# Fitting a nanobody to a hemerythrin family protein

A lone tyrosine is the only aromatic residue in the site considered here, on a hemerythrin family protein from Bacteroidia. It shares the site with aliphatic and basic side chains, supplied by helices and by the N-terminal loop.

Target sequence: MIVKWTEELTVKNEKLDAEHQKWIQILNNFYEGLRDNKPKESLLELIQEMYDYTKYHFASEEEYMKSVNYPRLAEHQEKHRYFEGRIKEFYDRINDGKLVVSLEVTNFLKTWLINHIKGEDQQYSAHKG

Starting nanobody (VHH): QVKLQESGGGLVQPGGSLRLSCASSVPVSSIDNLGWYRQAPGKQRELVAGIDDRDLRLYADSVKGRFTISRDDAKNTVFLQMNSLTTEDTAVYYCNAEDWRKGDDYQYWGQGTQVTVSS

Folding the sequences together gives this model.
């Protein structure tokens, strides 16, 4: 379940690529916590870290898109708000005992993250060109 | 790219067992993540079991304790041993490989094998 950085993930921007690499590391830390049977409280801290870093990174990305007058910024921001909301939902449900931390949660986060970088993020990268 | 072929599905009674096999066209030892997904009629495909390149295993809660994922590097094969089957396990089971060294796609899928659990 580990995600590995490859050059195919680049958005040809040193700062944003570094942020994507850090984001992947935080996701991998969550996977490792599941593998090591970490207690619920430790896993919630990792989800909180994922949420905080996601918000930070999305703010950086949106600032960049504004700076290059990316025409589909609003559409991209909607995808960002969706993912932030899903992470918060997972946190709340796990904290409330309504969701067991699982492979399903991790696989959702991984799949969304990679598809977003390989799909939507490539579009603003190509715009700068 | 990576080609995967499942086998071992079939019809089985509740409480029975099946062993699924997935043959890989490349060494399974070189693949970053291997896994089994399943899709029941009218449901979304769900991850059932995974094994990484360090031989660490994770399972969906619904199969934990009943299913075992393993791989045989010499045979280039990944397995899913399924015990104590119930009708809720009826689905098409797909082998999945994740290999970030191969072009734009990082996920590769087999064609699937049907598992039917019925009394």
């Amino acid at each position: 379940m580990i995600v590995k950085w490859t050059e195919e993930l680049t958005v040809k921007n040193e700062k944003l690529d570094a942020e994507h690499q850090k984001w992947i590391q935080i996701l991998n830390n969550f996977y490792e916590g599941l593998r090591d049977n970490k207690p619920k409280e430790s896993l919630l801290e990792l989800i909180q870290e994922m949420y905080d870093y996601t918000k930070y990174h999305f703010a950086s990305e949106e600032e960049y898109m504004k700076s290059v007058n990316y025409p589909r910024l609003a559409e991209h921001q909607e995808k960002h708000r969706y993912f932030e909301g899903r992470i918060k939902e997972f946190y709340d449900r796990i904290n409330d005992g309504k969701l067991v931390v699982s492979l399903e949660v991790t696989n959702f986060l991984k799949t969304w993250l990679i598809n977003h970088i390989k799909g939507e993020d490539q579009q603003y990268s190509a715009h700068k060109g | 790219q990576v080609k995967l072929q499942e086998s071992g599905g079939g019809l089985v009674q509740p409480g029975g067992s099946l062993r699924l096999s997935c043959a890989s066209s490349v060494p399974v030892s070189s693949i970053d993540n291997l896994g089994w997904y399943r899709q029941a009629p009218g449901k979304q495909r769900e991850l059932v079991a995974g094994i990484d390149d360090r031989d660490l295993r994770l399972y969906a809660d619904s199969v934990k304790g009943r299913f075992t994922i393993s791989r045989d590097d010499a045979k280039n094969t990944v397995f899913l041993q399924m015990n104590s089957l119930t009708t809720e396990d009826t689905a098409v089971y797909y082998c999945n490989a994740e290999d970030w060294r191969k072009g734009d796609d990082y996920q590769y899928w087999g064609q699937g094998t049907q598992v039917t659990v019925s009394s």

Every structure and outcome below reflects a computed picture of the interface, and none was measured in a laboratory. Residues are numbered sequentially along each chain, without an antibody numbering scheme.

At the start, binder Asp32 and Asp53 form salt bridges with target Lys4, and binder Glu98 pairs with target Lys110. The binder's CDR2 loop covers target Tyr31 and Arg35, while CDR3 reaches target Ile114 and Lys118. Each design is made from, and compared with, the best one so far, called the parent.

## Leu56Thr/Tyr59Val/Trp100Met

In CDR2, Leu56 rests against target Arg35 and Tyr59 grazes target Leu103. In CDR3, Trp100 lies on target Ile2 and Val3. Replacing all three is expected to help, and this design becomes the parent.

Thr56 touches target Tyr31 as well as Arg35, while Val59 stays marginal. Met100 meets target Ile114 and makes a backbone hydrogen bond to target Thr6. The backbone bond to target Lys118 passes from binder Asp104 to Gly103, and Asp104 is no longer near the like charge of target Glu8. CDR3 may be settling more comfortably, but no single change can take the credit.

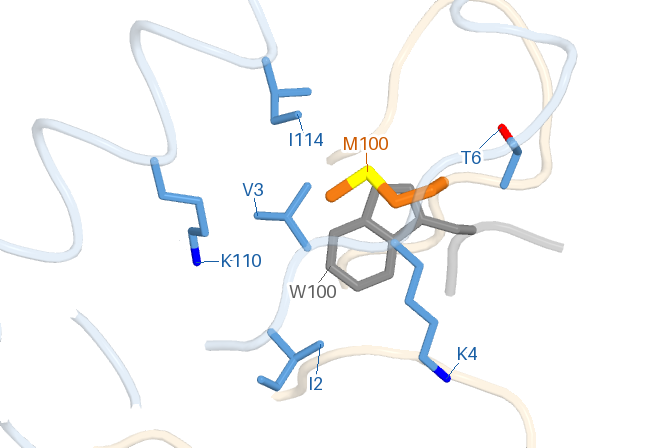
Trp100Met near target Ile2, Val3, Thr6 and Ile114, with the old side chain gray, the new one orange and target residues blue. In every panel, a dashed line is a polar contact in that particular model; the discussion ignores those that don't recur across predictions.

## Leu58Phe

Leu58 of CDR2 sits among target Tyr31, Leu34 and Leu103, and phenylalanine offers this hydrophobic patch a ring. The change is expected to hurt badly. The binder can no longer be placed reliably, perhaps because a space that suits leucine cannot take a larger, flatter group.

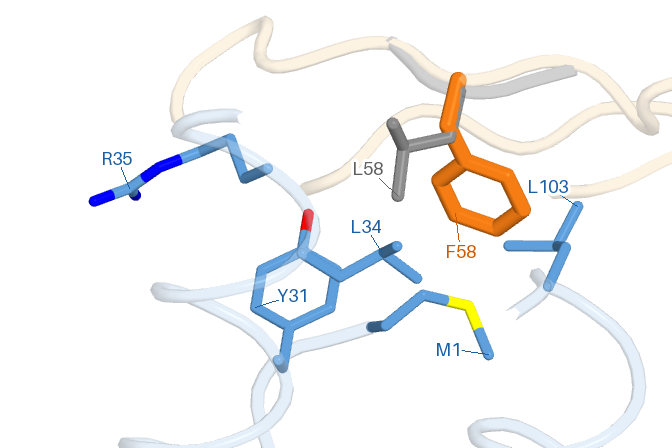
Leu58Phe laid onto the parent's pose, with target Tyr31, Leu34 and Leu103.

## Asn33Phe

In CDR1, Asn33 lies against target Met1 and hydrogen bonds to the backbone of Met1 and Ile2. Phenylalanine here is expected to make little difference, so the parent stays.

The ring gives up those bonds and only brushes target Ile2, Tyr31, Leu103 and Lys110. These light contacts may roughly make up for the lost amide.

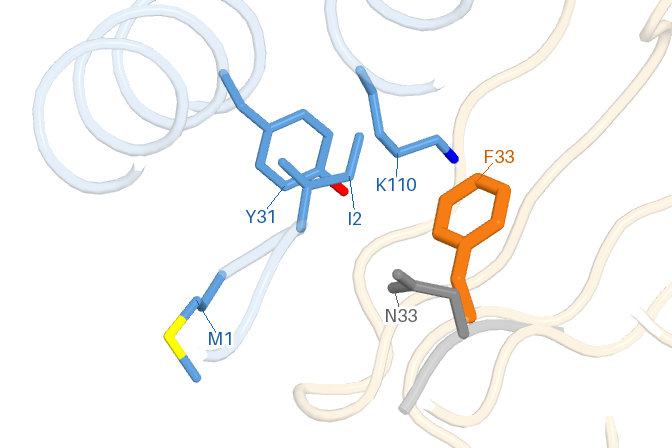
Asn33Phe beside target Met1, Ile2, Tyr31 and Lys110.

## Asn33Trp/Met100Trp/Arg101Leu

Tryptophans replace binder Asn33, which holds the target's N-terminal backbone, and Met100, which contacts target Thr6 and Ile114. Leucine replaces CDR3's Arg101, which skims target Thr6 and Glu8. Together the changes are expected to hurt severely.

No dependable complex emerges. Adding so much bulk could crowd the target's N-terminal segment, although the separate effects cannot be told apart.

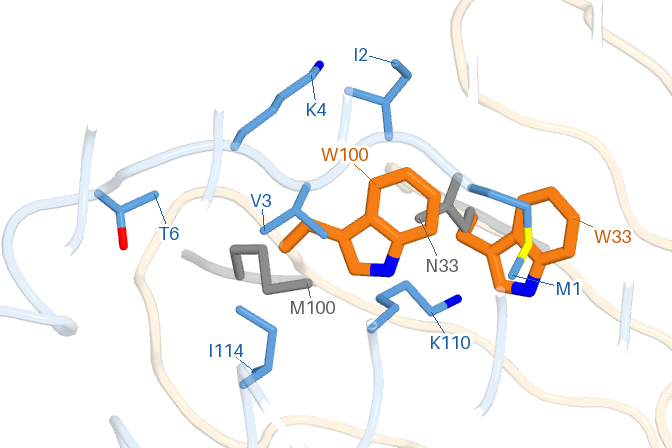
Met100Trp and Asn33Trp laid onto the parent's pose, near target Met1, Ile2, Thr6 and Ile114.

## Tyr106Glu

Tyr106 of CDR3 leans on target Ile114 and Lys118, so glutamate brings a negative charge toward a lysine. This is expected to hurt greatly, and it leaves the binder's position uncertain.

Much of a lysine side chain is hydrocarbon. The ring probably covers that stem and the neighboring isoleucine, a job for which a carboxylate is poorly suited.

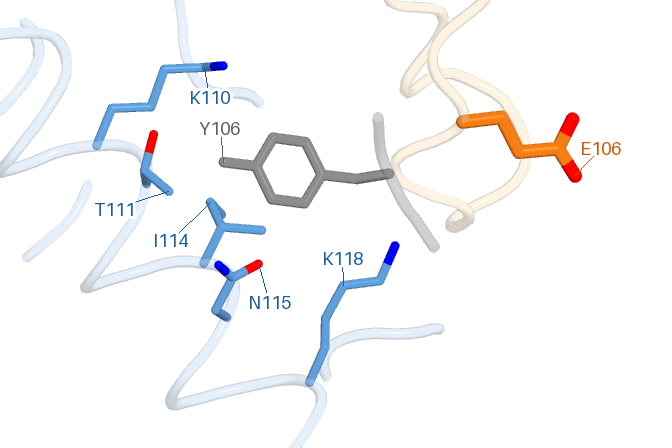
Tyr106Glu with target Lys110, Ile114, Asn115 and Lys118.

## Asp32Glu

Asp32 of CDR1 nestles against target Lys4 in a salt bridge. Glutamate keeps the charge and adds one methylene group. That small addition is expected to do considerable harm.

There is no trustworthy pose to inspect. One reading is that the pairing depends on reach as well as charge, and the longer acid disturbs it.

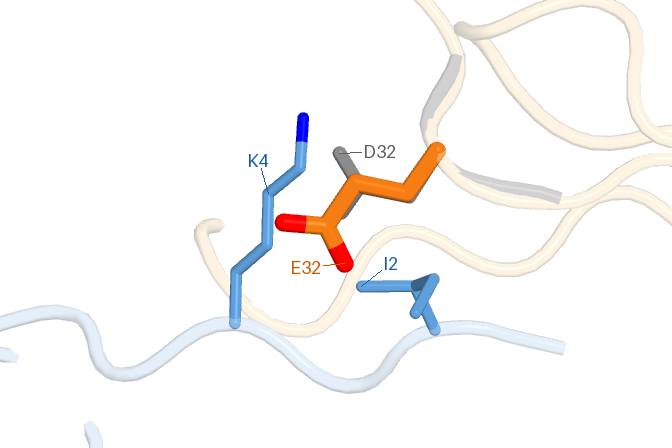
Asp32Glu laid onto the parent's pose, beside target Ile2 and Lys4.

## Asp32Thr/Asn33Met/Leu58Tyr

This design alters binder Asp32, the partner of target Lys4; Asn33, bonded to the target's N-terminal backbone; and Leu58, seated by target Tyr31, Leu34 and Leu103. The combination is expected to hurt sharply, with no clear docking arrangement.

Removing the acid and putting a ring at position 58 are both plausible causes, given the earlier single changes, but neither is isolated here.

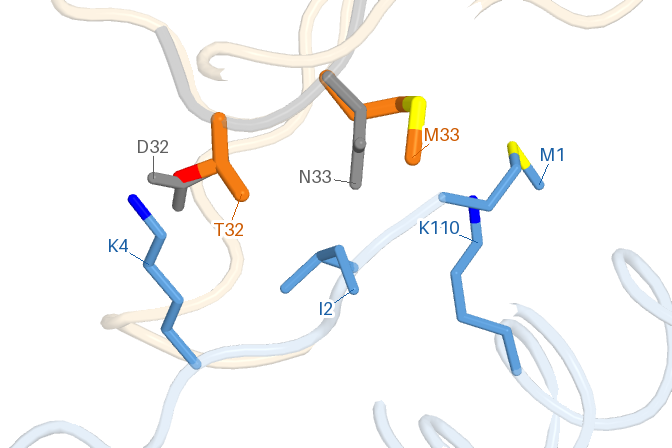
Asn33Met and Asp32Thr laid onto the parent's pose, with target Met1, Ile2 and Lys4.

## Asn33Leu

Leucine resembles binder Asn33 in size and shape but lacks the amide that bonds to the backbone of target Met1 and Ile2. The swap is expected to hurt a great deal, and the complex cannot be modelled with confidence.

Lost hydrogen bonds cannot be the whole explanation, since phenylalanine is tolerated. A branched side chain may fit less well than a flat one, but the contacts do not settle the question.

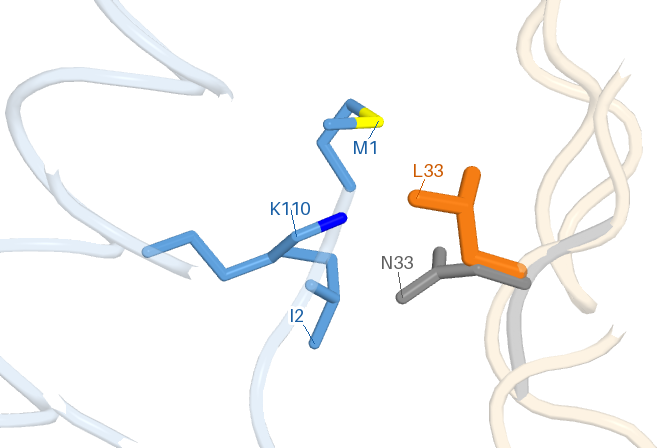
Asn33Leu laid onto the parent's pose, near target Met1, Ile2 and Lys110.

## Asn33Tyr/Met100Trp/Lys102Arg

Aromatic residues replace binder Asn33, at the target's N terminus, and Met100, by target Thr6 and Ile114. CDR3's Lys102, in faint contact with target Glu8, becomes arginine. The set is expected to hurt heavily.

The binder finds no convincing placement. Both designs that restore Trp100 fare poorly, but both also alter position 33 and another CDR3 residue, so the cause remains open.

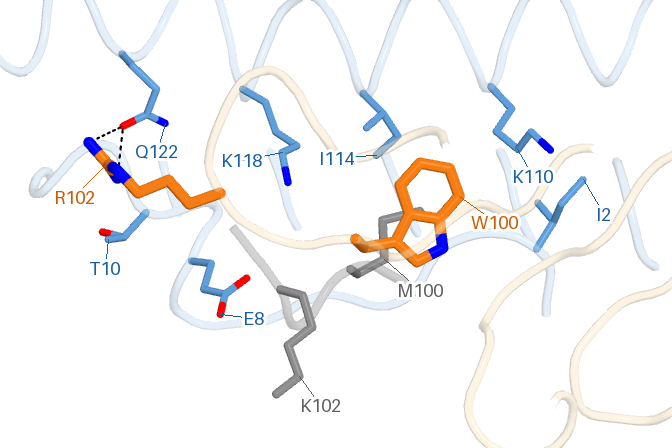
Met100Trp and Lys102Arg with target Ile2, Glu8, Ile114 and Lys118.

## Gly50Pro

Gly50 of CDR2 has no lasting contact with the target. Proline in its place is expected to help, and the change is carried forward.

The new ring fits against target Met1 and Leu103, while binder Asp52 loses its hydrogen bond to target Tyr31. Proline probably fills a gap with nonpolar surface, and it may also stiffen the start of the loop.

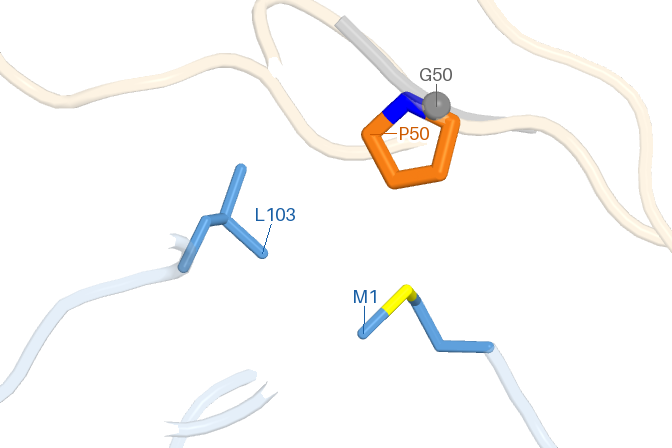
Gly50Pro beside target Met1 and Leu103.

## Tyr106Trp

Binder Tyr106, lying over target Ile114 and Lys118, is exchanged for a larger aromatic residue. The change is expected to help, and Trp106 joins the parent.

It keeps the old contacts, spreads to target Lys110, Thr111 and Asn115, and hydrogen bonds to that asparagine. An indole combines a broad face with a hydrogen bond donor, which seems to suit these successive turns of helix.

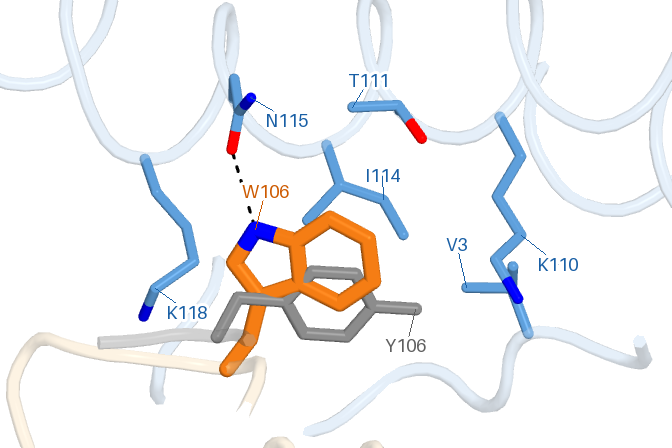
Tyr106Trp with target Lys110, Thr111, Ile114, Asn115 and Lys118.

## Trp106Glu

Glutamate now replaces binder Trp106, which spans the target helix from Lys110 to Lys118. It is expected to hurt markedly, and no reliable pose results. As with Tyr106Glu, the nearby lysines apparently cannot compensate for the loss of a ring.

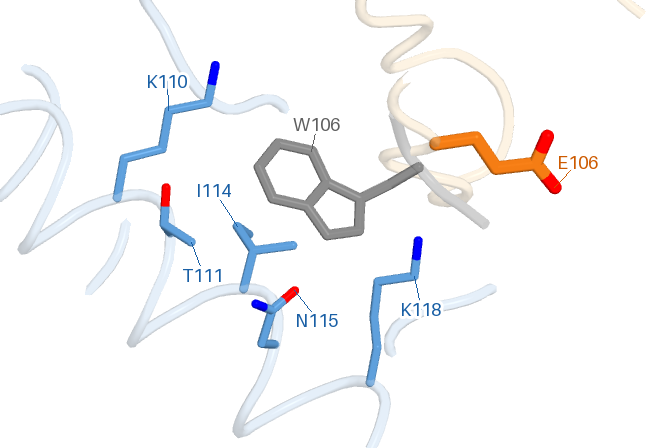
Trp106Glu near target Thr111, Ile114, Asn115 and Lys118.

## Thr56Gln/Asp104Glu/Trp106Asn

In the parent, Thr56 touches target Arg35, Asp104 just reaches target Lys118, and Trp106 covers the helix around target Ile114. Changing all three is expected to hurt substantially.

Gln56 adds a hydrogen bond to target Arg35, but Glu104 has no steady partner and Asn106 only grazes target Lys118. Binder Asp52, Leu58 and Gly103 gain contacts with target Ile2, Leu34 and Glu8, respectively, while framework Tyr37 loses its hydrogen bond to target Asn107. Losing the indole is a likely contributor, though this design does not test it alone.

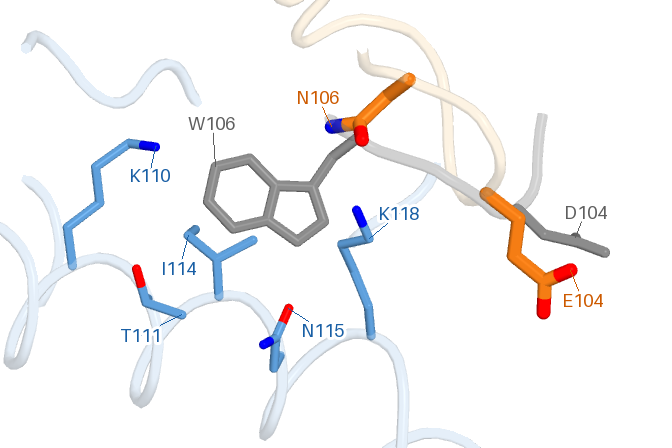
Trp106Asn and Asp104Glu with target Ile114, Asn115 and Lys118.

## Asp52Tyr

Asp52 of CDR2 now makes only glancing contact with target Met1 and Tyr31. A tyrosine here is expected to help, giving a new parent.

Tyr52 settles against target Ile2 and Tyr31 and hydrogen bonds to target Lys110. Its neighbor Asp53 gains packing and a hydrogen bond with target Tyr31, plus a salt bridge with target Arg35. Meanwhile, binder Asn33, Leu47 and Pro50 lose their packing against target Met1. The exchange probably pays because tyrosine can cover nonpolar surface while reaching a polar partner with its hydroxyl.

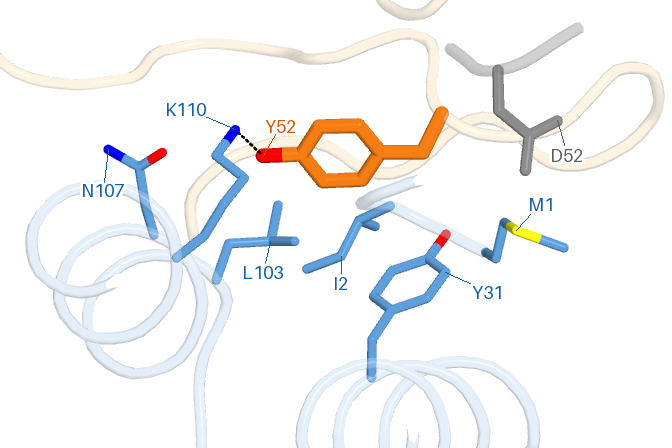
Asp52Tyr among target Met1, Ile2, Tyr31 and Lys110.

## Trp106Tyr

Binder Trp106, now touching target Thr111, Ile114, Asn115 and Lys118, returns to tyrosine. The reversal is expected to hurt, so tryptophan stays.

The smaller ring retains only target Ile114 and Lys118. Binder Asp53 loses its hold on target Tyr31 and Arg35, and binder Arg57 brings a like charge against that arginine. Binder Met100 gains contact with target Leu9, seemingly too little to compensate. The comparison again suggests that broad coverage of the helix matters.

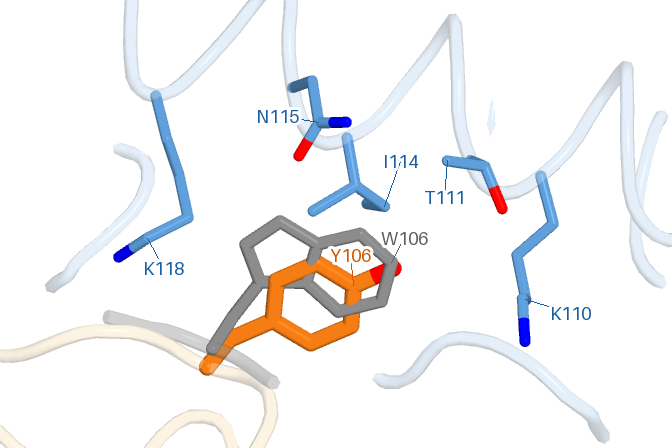
Trp106Tyr beside target Thr111, Ile114, Asn115 and Lys118.

## Asp104Glu

Asp104 of CDR3 makes a backbone hydrogen bond to target Lys118. Lengthening it to glutamate is expected neither to help nor to hurt, and the parent is kept.

Glu104 rests against target Gly119, while binder Met100 takes up a backbone bond to target Lys118. The loop appears to trade one contact for a similar one.

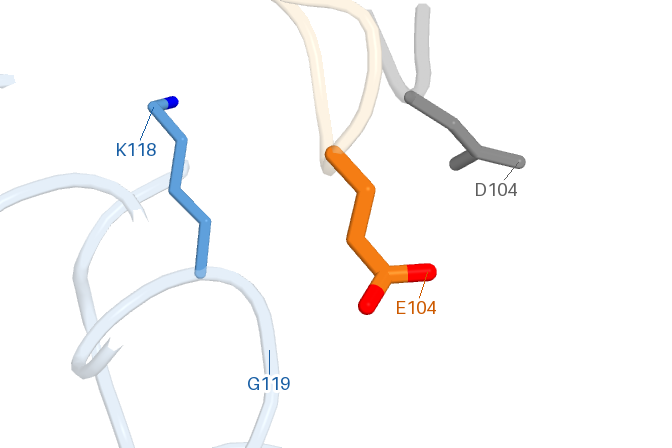
Asp104Glu with the parent laid onto the new pose, near target Lys118 and Gly119.

## Lys102Arg

Binder Lys102 lightly touches target Glu8, and arginine preserves its charge. The expected effect is about neutral, and the change is not retained.

Arg102 makes no persistent contact, although binder Arg101 now meets target Thr6. Position 102 probably lies too far toward the rim for this swap to matter.

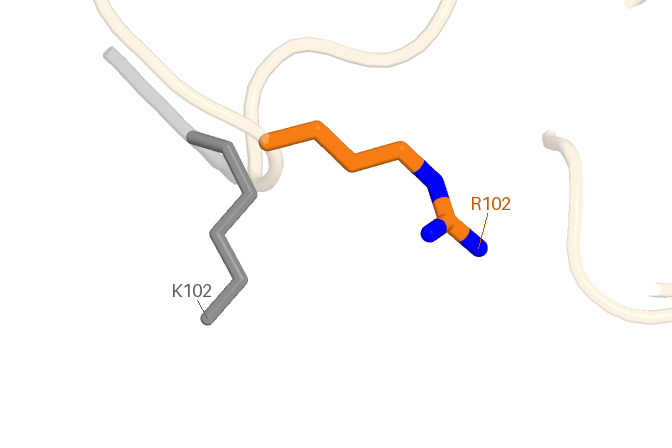
Lys102Arg, with no target residue close enough to be drawn.

## Val59Trp

Val59 of CDR2 sits at the edge of contact with target Leu103. Enlarging it to tryptophan is expected to hurt, so valine remains.

Trp59 still scarcely reaches that leucine. Framework Leu47 gains contact with it, but binder Asp53 loses its interactions with target Tyr31 and Arg35. The extra bulk may shift CDR2, since the direct contacts do not explain the result.

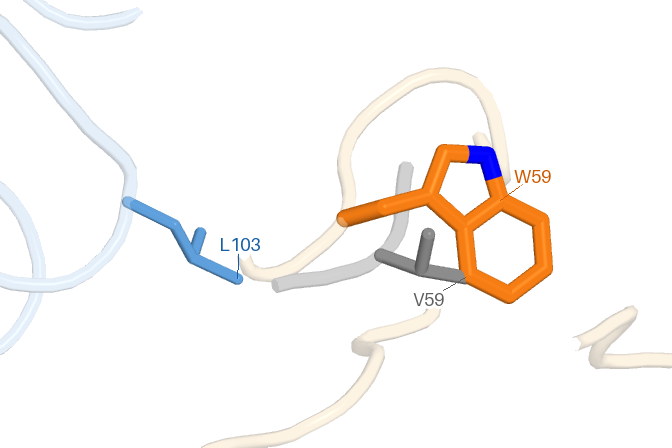
Val59Trp beside target Leu103.

## The resulting design

The best design is the one produced by Asp52Tyr, carrying Gly50Pro/Asp52Tyr/Leu56Thr/Tyr59Val/Trp100Met/Tyr106Trp. Together these changes are expected to help greatly relative to the start, and the interface is predicted with confidence.

Final sequence: QVKLQESGGGLVQPGGSLRLSCASSVPVSSIDNLGWYRQAPGKQRELVAPIYDRDTRLVADSVKGRFTISRDDAKNTVFLQMNSLTTEDTAVYYCNAEDMRKGDDWQYWGQGTQVTVSS

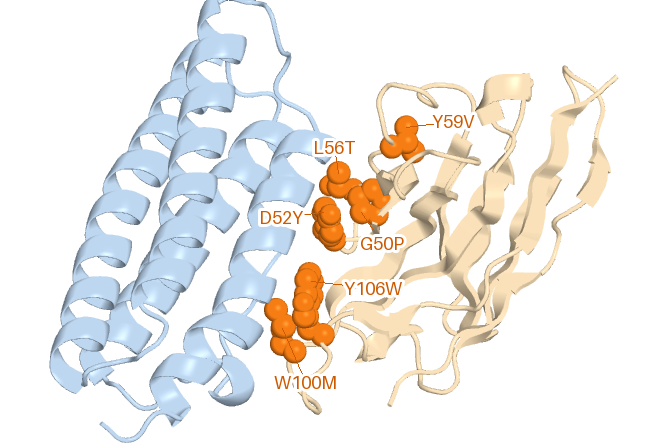
The whole final complex, with the target pale blue, the binder pale orange and side chains that differ from the start as orange spheres.

## What this target wants from a binder

The predictions favor aromatic side chains that can also hydrogen bond: tryptophan at binder position 106, across the helix bearing target Ile114 and Asn115, and tyrosine at 52, among target Ile2, Tyr31 and Lys110. Around target Leu103 they favor the compact, nonpolar Pro50 and Leu58 of the binder. Binder Thr56, Val59 and Met100 are supported as a group.

Polar contacts frame this packing. Binder Asp32, Asp53 and Glu98 pair with target Lys4, Arg35 and Lys110, respectively, while binder Asn33 bonds to the backbone of target Ile2, and binder Tyr37 to target Asn107.

On the binder, the predictions argue against an acid or a smaller ring at 106, a longer acid at 32, leucine at 33, a ring at 58 and tryptophan at 59. Conservative swaps are tolerated at the peripheral positions 102 and 104, but at 32 and 58 the modelled interface appears to need a matching size and shape as well as matching chemistry.